Client: My target is an RNA-binding protein from Ruminococcus sp., possibly just one domain of it, and my binder is a nanobody.

Target: MKTAVNVSKGLIVRATAGRESGRLFVITETENQYCMIADGKSRKLSSPKRKNPRHLQFTEKCVDLNNMTDRKLKKILSQYSEELT

Starting nanobody: QVQLVESGGGLVQPGGSLRLSCAASGSISSVINSGWYRQAPGKQRELVAHINSDGTTNYADSVKGRFTISRDNAKNTVYLQMNSLKPEDTAVYYCNELTYDSSLASYYGGGLVVSWGQGTQVTVSS

Folding the sequences together gives this model.
Amino acid sequence: MKTAVNVSKGLIVRATAGRESGRLFVITETENQYCMIADGKSRKLSSPKRKNPRHLQFTEKCVDLNNMTDRKLKKILSQYSEELT
Amino acid sequence: QVQLVESGGGLVQPGGSLRLSCAASGSISSVINSGWYRQAPGKQRELVAHINSDGTTNYADSVKGRFTISRDNAKNTVYLQMNSLKPEDTAVYYCNELTYDSSLASYYGGGLVVSWGQGTQVTVSS
């Protein structure tokens, strides 16, 4: 039986609405009921997007964001996306 | 905090239908969204269907027109109606639920919690 997991920094998510629908991101920060997300591409780690979590599908995969760069993040998400297909 | 139990899986012939249920218990938190996922052996868990608290739905392209996600708030239960089943739909199906608990807001995660069920097997075969 799987247990509840607090939403945390590094969790991989997929957007479910808007122009970003279907694209993968990591959570960089949580604030009350909002998530900040980045993908190292259109949403860089230095300027993440504020996203209502109702428009996110959550995965079980988490990325260590310590010393993370936009280039590394883009690669990690690209590799994860290929594994889904 | 929230316990999710999937049911309704089984063996079905191609073209058949199944309805999966995901019952939540222990839930005193606000539900933000729910989802169904599936995982075939050796593959990553696939995002199948999603429903948020306002009833807006989203589906993977591979299941559009065949699967329908719905939620009965009175029963704290999310359903996946699966029609026109194909052998490639064979997988373990998991549900999850995103909730907000204000009593946890100052903790790691800002009060947001994702709960996963244990899964139910769906096998589509002659």

Where is the site?

Consultant: It spans the target's N-terminal stretch and the strands and loops around Gln33 and Phe58. The nanobody meets it with its CDR loops and part of its framework. Numbering is sequential along each chain, with no antibody scheme. All structures and effects of substitutions here are computed predictions, not measurements.

Client: Assume p.His50Met + p.Asn58Lys + p.Leu98Arg were introduced. Is binding predicted to drop?

Consultant: Yes, it is predicted to drop. In the starting binder, CDR2's His50 and Asn58 touch target Thr16, while CDR3's Leu98 rests against target Pro53 and Phe58. The variant has no reliable pose. Arginine may bring unwelcome charge to a hydrophobic patch, but its effect can't be separated from the others.

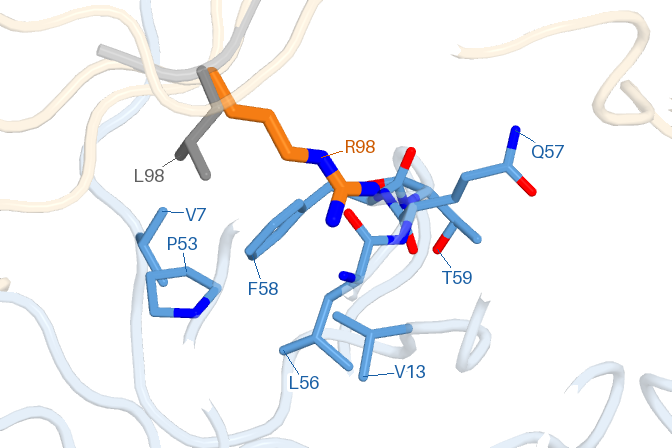
p.Leu98Arg near target Pro53 and Phe58, laid onto the earlier pose, with the old side chain gray, the new orange and the target blue. Only one of the repeated predictions is pictured each time, with dashes for its possible hydrogen bonds; the text follows the consensus of the predictions, so the two can differ.

Client: Weaker or stronger: the binder with p.Asp54Tyr + p.Leu98Tyr + p.Ser115Phe?

Consultant: Weaker, by prediction, and its placement is uncertain. Tyrosine cannot keep the salt bridge from binder Asp54 to target Arg54. Larger rings also replace binder Leu98 and Ser115, which only grazes target Ala4, so crowding might contribute.

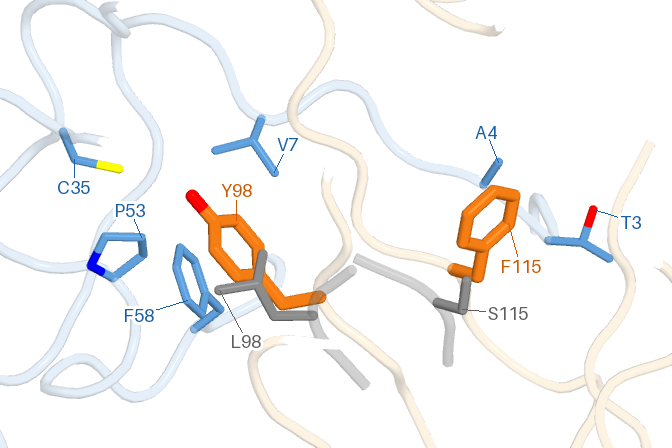
p.Leu98Tyr + p.Ser115Phe near target Ala4, Pro53 and Phe58.

Client: Would you expect p.Asn33Gln + p.Val113Tyr + p.Val114Met to help this binder engage the target?

Consultant: Yes, it should help. Binder Val113 only skims the target, whereas tyrosine lies along target Ala4, Val5 and Asn6, plausibly burying more surface. Binder Met114 preserves the backbone pairing with target Val5 and the contact with Phe58. In CDR1, binder Gln33 keeps a hydrogen bond to target Pro53's backbone but loses the one to Leu56. All three carry forward as the parent sequence, the best so far.

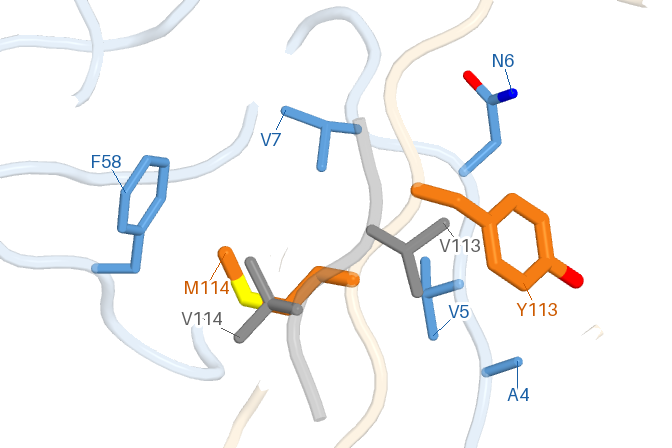
p.Val113Tyr + p.Val114Met beside target Ala4, Val5, Asn6 and Phe58.

Client: Hypothetically, would p.Ile32Leu + p.Leu112Asn + p.Met114Phe make binding worse or better?

Consultant: Much worse, in the prediction, with no dependable pose. Binder Leu112 pairs backbones with target Val7 and touches Val7, Thr30 and Gln33. Polar asparagine probably suits that spot poorly, though reshaping binder Ile32 by target Gln33, or stiffening residue 114 by target Phe58, could also matter.

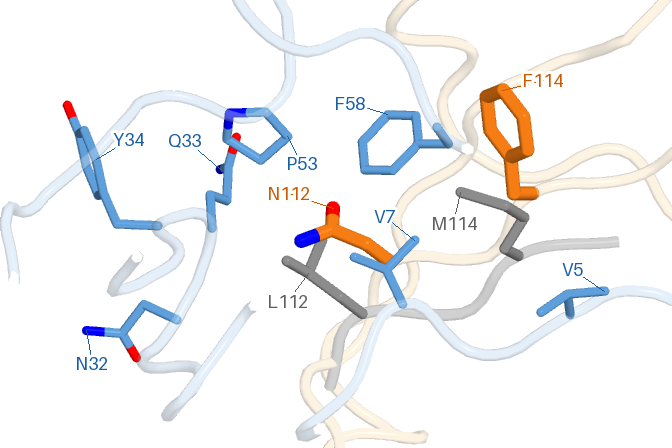
p.Leu112Asn + p.Met114Phe near target Val7, Gln33 and Phe58.

Client: Is p.Leu98Ile + p.Ser102Asp + p.Leu112Phe tolerated without loss of affinity?

Consultant: Yes, and predicted affinity even improves greatly. Binder Phe112 retains the pairing with target Val7, adds a backbone hydrogen bond to Ser8, and reaches Cys35, Pro53 and Phe58. The pose shifts: binder Ile98 leaves target Pro53 but stays on Phe58, where binder Ile32 and Gln33 join it, the latter bonding to its backbone. Binder Asp102 makes no lasting contact. The ring likely fills a hydrophobic hollow better, though it isn't tested alone. This becomes the parent sequence.

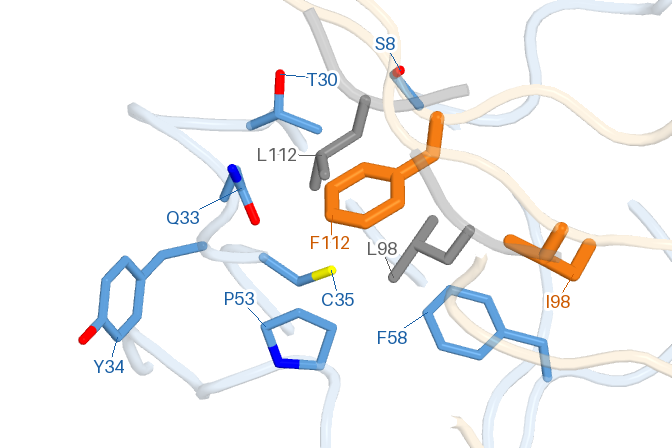
p.Leu98Ile + p.Leu112Phe among target Thr30, Cys35, Pro53 and Phe58.

Client: Rate p.Tyr100Pro + p.Ser115Phe: helps, hurts, or neutral?

Consultant: It is predicted to hurt badly. Binder Tyr100 leans on target Asn32 and Gln33 and bonds to the latter's backbone; proline loses all of that. Binder Phe115 gains contact with target Ala4, but the pose moves and CDR1 loosens its hold on target Phe58.

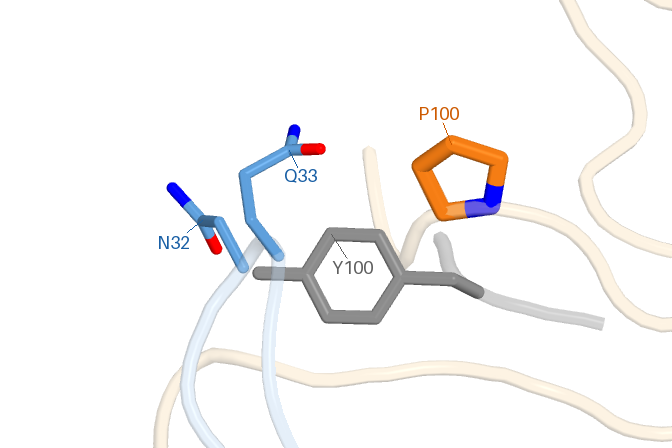
p.Tyr100Pro beside target Asn32 and Gln33.

Client: Assume p.Gln33Tyr + p.Gly111Tyr were introduced. Is binding predicted to drop?

Consultant: Yes, sharply, in the prediction. Binder Tyr33 touches target Phe58 and Thr59 but lacks glutamine's hydrogen bond to the Phe58 backbone, and binder Ile98 loses that ring. Binder Tyr111 merely brushes the target, so its bulk seems to earn little.

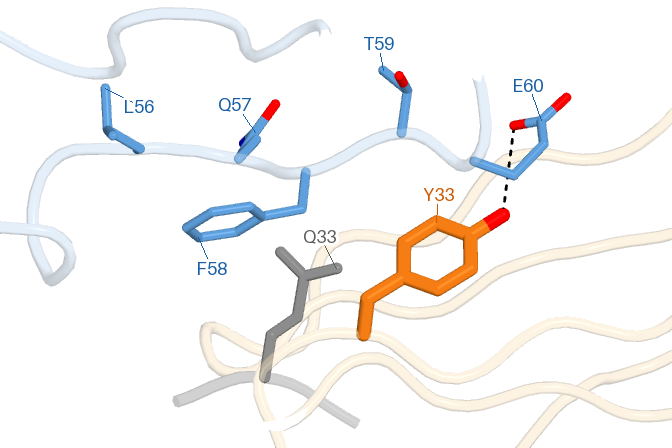
p.Gln33Tyr near target Phe58 and Thr59.

Client: Weaker or stronger: the binder with p.Asp54Glu + p.Asn58Gly + p.Phe112Trp?

Consultant: Predicted to be far weaker. Binder Glu54 gains a salt bridge to target Arg54, while Gly58 gives up a faint touch on target Gln57. Binder Trp112 keeps many contacts and adds hydrogen bonds, but loses target Cys35 and the Ser8 bond. It may be too large to seat properly, though the contacts don't clearly explain the drop.

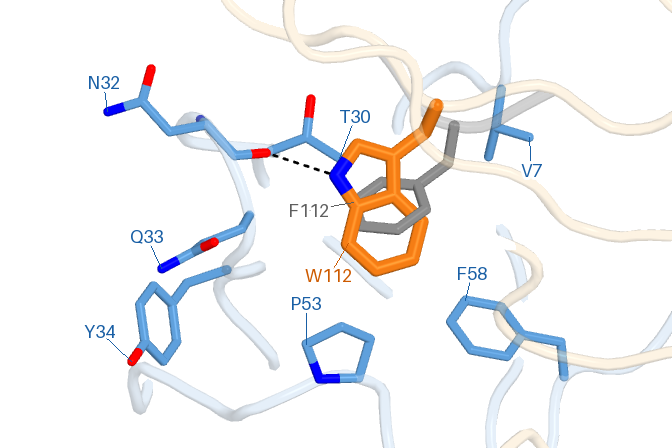
p.Phe112Trp among target Val7, Thr30, Pro53 and Phe58.

Client: Would you expect p.Ile98Leu + p.Phe112Leu + p.Met114Ile to help engagement?

Consultant: No, it should hinder engagement severely. Binder Leu112 loses target Thr30, Cys35, Pro53 and Phe58. In the parent sequence, binder Met114 now reaches target Leu11 and Glu60; the shorter isoleucine reaches neither. Binder Leu98 regains target Pro53, but the pose shifts and CDR1 leaves target Phe58.

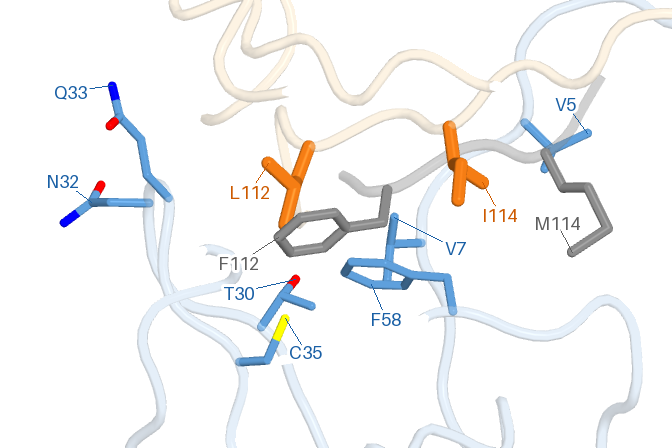
p.Phe112Leu + p.Met114Ile near target Val7, Cys35 and Phe58.

Client: Hypothetically, would p.Tyr100His + p.Gly111Glu make binding worse or better?

Consultant: Far worse, as modelled. Binder His100 bonds to target Asn32's backbone but lacks tyrosine's close fit against Asn32 and Gln33. Binder Glu111 adds a hydrogen bond to target Asn6. These polar links apparently don't make up for the lost surface contact.

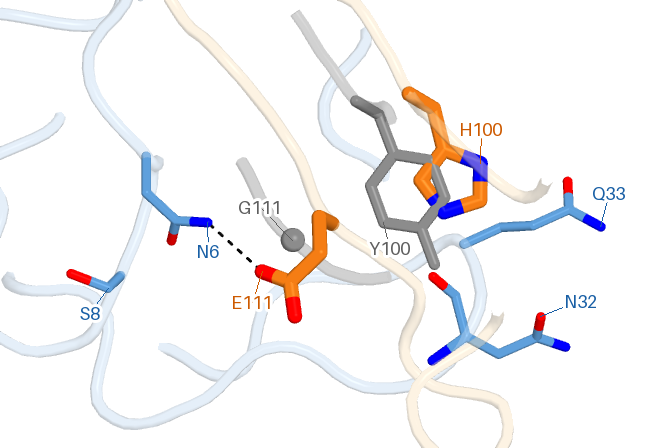
p.Tyr100His + p.Gly111Glu near target Asn6, Asn32 and Gln33.

Client: Is p.Tyr100Ser + p.Phe112Tyr tolerated without loss of affinity?

Consultant: No, much predicted affinity is lost, and no pose is trustworthy. Serine is probably too small to cover target Asn32 and Gln33. Binder Tyr112 could also push a hydroxyl into the largely nonpolar space by target Cys35 and Pro53.

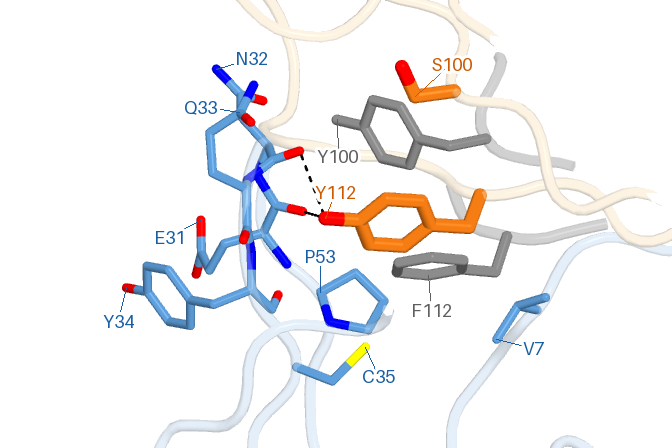
p.Tyr100Ser + p.Phe112Tyr near target Asn32, Gln33, Cys35 and Pro53.

Client: Rate p.Ile98Gly + p.Tyr100Glu + p.Tyr113Lys: helps, hurts, or neutral?

Consultant: It hurts heavily in the prediction, leaving the pose unresolved. Glycine removes the side chain touching target Phe58, and flexible, charged residues replace the rings on target Asn32 and Gln33 and along Ala4 to Asn6. Any of these could be responsible.

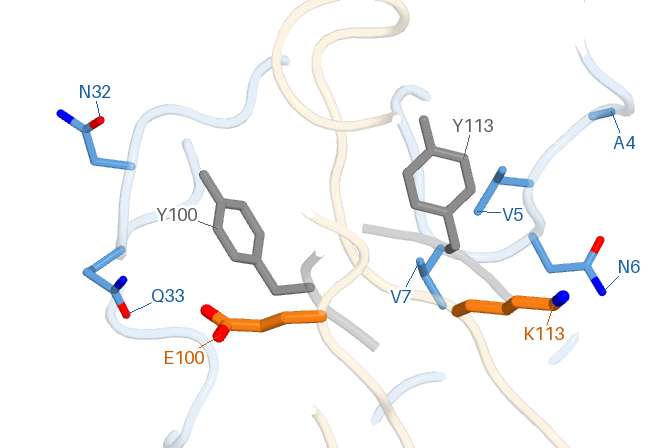
p.Tyr100Glu + p.Tyr113Lys near target Ala4, Asn6, Asn32 and Gln33.

Client: Assume p.Tyr100Gln + p.Gly111Asn were introduced. Is binding predicted to drop?

Consultant: Yes, it is predicted to fall steeply. Like histidine, binder Gln100 bonds to target Asn32's backbone without reproducing the tyrosine's broad contact. Binder Asn111 hardly reaches target Asn6, and the pose shifts. The ring again looks important, although a need for glycine at 111 could contribute.

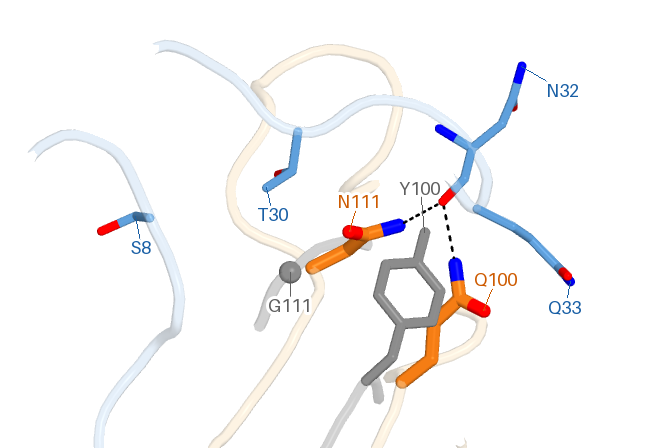
p.Tyr100Gln + p.Gly111Asn near target Ser8, Asn32 and Gln33.

Client: Weaker or stronger: the binder with p.Thr56Ile + p.Tyr108Asn?

Consultant: Stronger, by prediction. Neither position, in CDR2 and CDR3 respectively, holds a steady target contact before or after, so any effect is presumably indirect. Elsewhere, binder Asn52 and Gly117 gain hydrogen bonds to target Arg54 and Lys2, while binder His50 loses one to target Gln57. Both substitutions join the parent sequence.

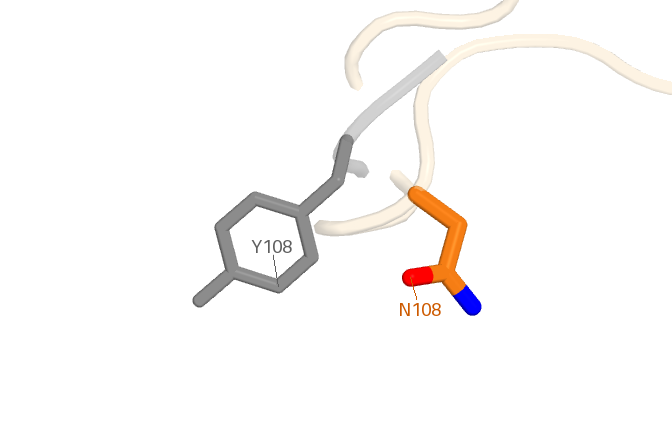
p.Tyr108Asn, with no target residue close enough to draw.

Client: Would you expect p.Asn52Asp + p.Ile98Tyr to help engagement?

Consultant: No, it should be a major hindrance. Binder Asp52 loses asparagine's bond to target Arg54's backbone, perhaps because a carboxylate cannot donate one. Binder Tyr98 keeps target Phe58 and adds Leu11 and backbone bonds to Thr59 and Glu60. Yet binder Phe112 loses target Phe58 and Ser8, suggesting the rings compete for room.

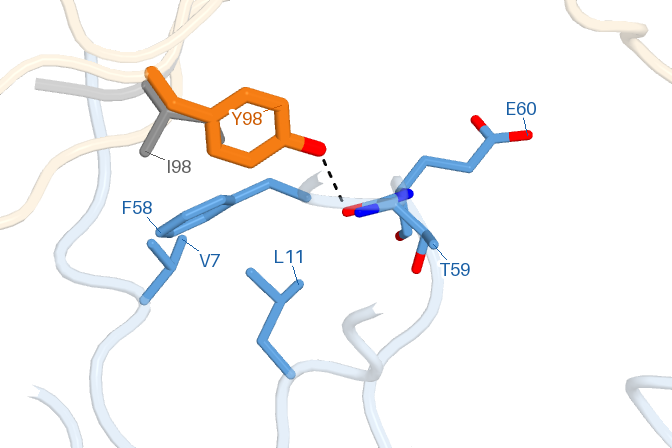
p.Ile98Tyr among target Leu11, Phe58, Thr59 and Glu60.

Client: Hypothetically, would p.Ile98Val + p.Tyr113Gly make binding worse or better?

Consultant: Much worse, as computed. Binder Val98 still meets target Phe58, but Gly113 gives up the ring along target Ala4 to Asn6 and the hydrogen bond to Asn6. That looks the likelier cause, and glycine may also loosen the paired backbone on either side.

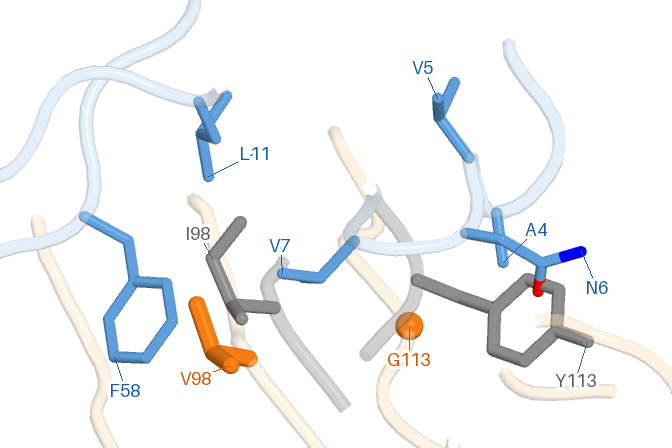
p.Ile98Val + p.Tyr113Gly near target Ala4, Val5, Asn6 and Phe58.

Client: Is p.Asn58Lys + p.Ile98Leu + p.Met114Ile tolerated without loss of affinity?

Consultant: No, predicted affinity falls a long way. Binder Asn58 touches target Gln57, whereas lysine puts a positive charge near target Arg14, where repulsion is plausible. Binder Leu98 keeps target Phe58, but Ile114 again misses target Leu11 and Glu60. The salt bridge from binder Arg45 to that glutamate also disappears.

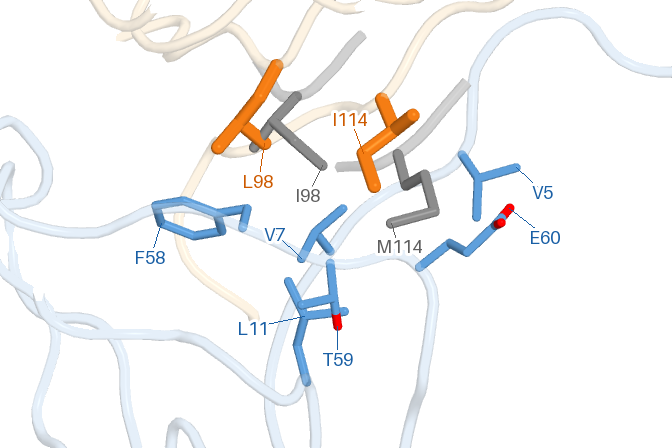
p.Ile98Leu + p.Met114Ile near target Val7, Leu11, Phe58 and Glu60.

Client: Which design is best overall?

Consultant: The one carrying p.Asn33Gln + p.Thr56Ile + p.Leu98Ile + p.Ser102Asp + p.Tyr108Asn + p.Leu112Phe + p.Val113Tyr + p.Val114Met. It is predicted to bind far better than the start, with a confidently modelled interface.

Its sequence: QVQLVESGGGLVQPGGSLRLSCAASGSISSVIQSGWYRQAPGKQRELVAHINSDGITNYADSVKGRFTISRDNAKNTVYLQMNSLKPEDTAVYYCNEITYDDSLASYNGGGFYMSWGQGTQVTVSS

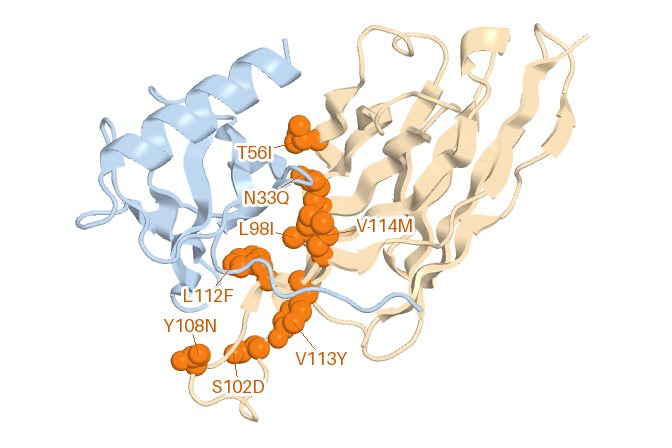
The final complex, with the target pale blue, the binder pale orange and side chains that differ from the start as orange spheres.

Client: So what does this target want from a binder?

Consultant: The predictions favor a CDR3 stretch whose backbone pairs with target Val5 and Val7. Along it, they prefer phenylalanine at binder 112 to reach target Cys35, Pro53 and Phe58, tyrosine at 113 to cover target Ala4 to Asn6, and long, flexible methionine at 114 to reach target Leu11. Target Phe58 is best surrounded by compact hydrophobic residues at binder 32 and 98, with binder Gln33 bonding to its backbone. Binder Tyr100 covers target Asn32 and Gln33. At the edges, binder Asn52 and Asp54 engage target Arg54, and binder Arg45 pairs with target Glu60.

The predictions disfavor losing those aromatic rings, going larger or more polar than phenylalanine at 112, bulk or charge at 98, and positive charge near target Arg14. Variants replacing binder Gly111 also fare poorly, and extra hydrogen bonds don't appear to offset a poorer fit. Because every trial combines substitutions, each of these preferences remains an inference.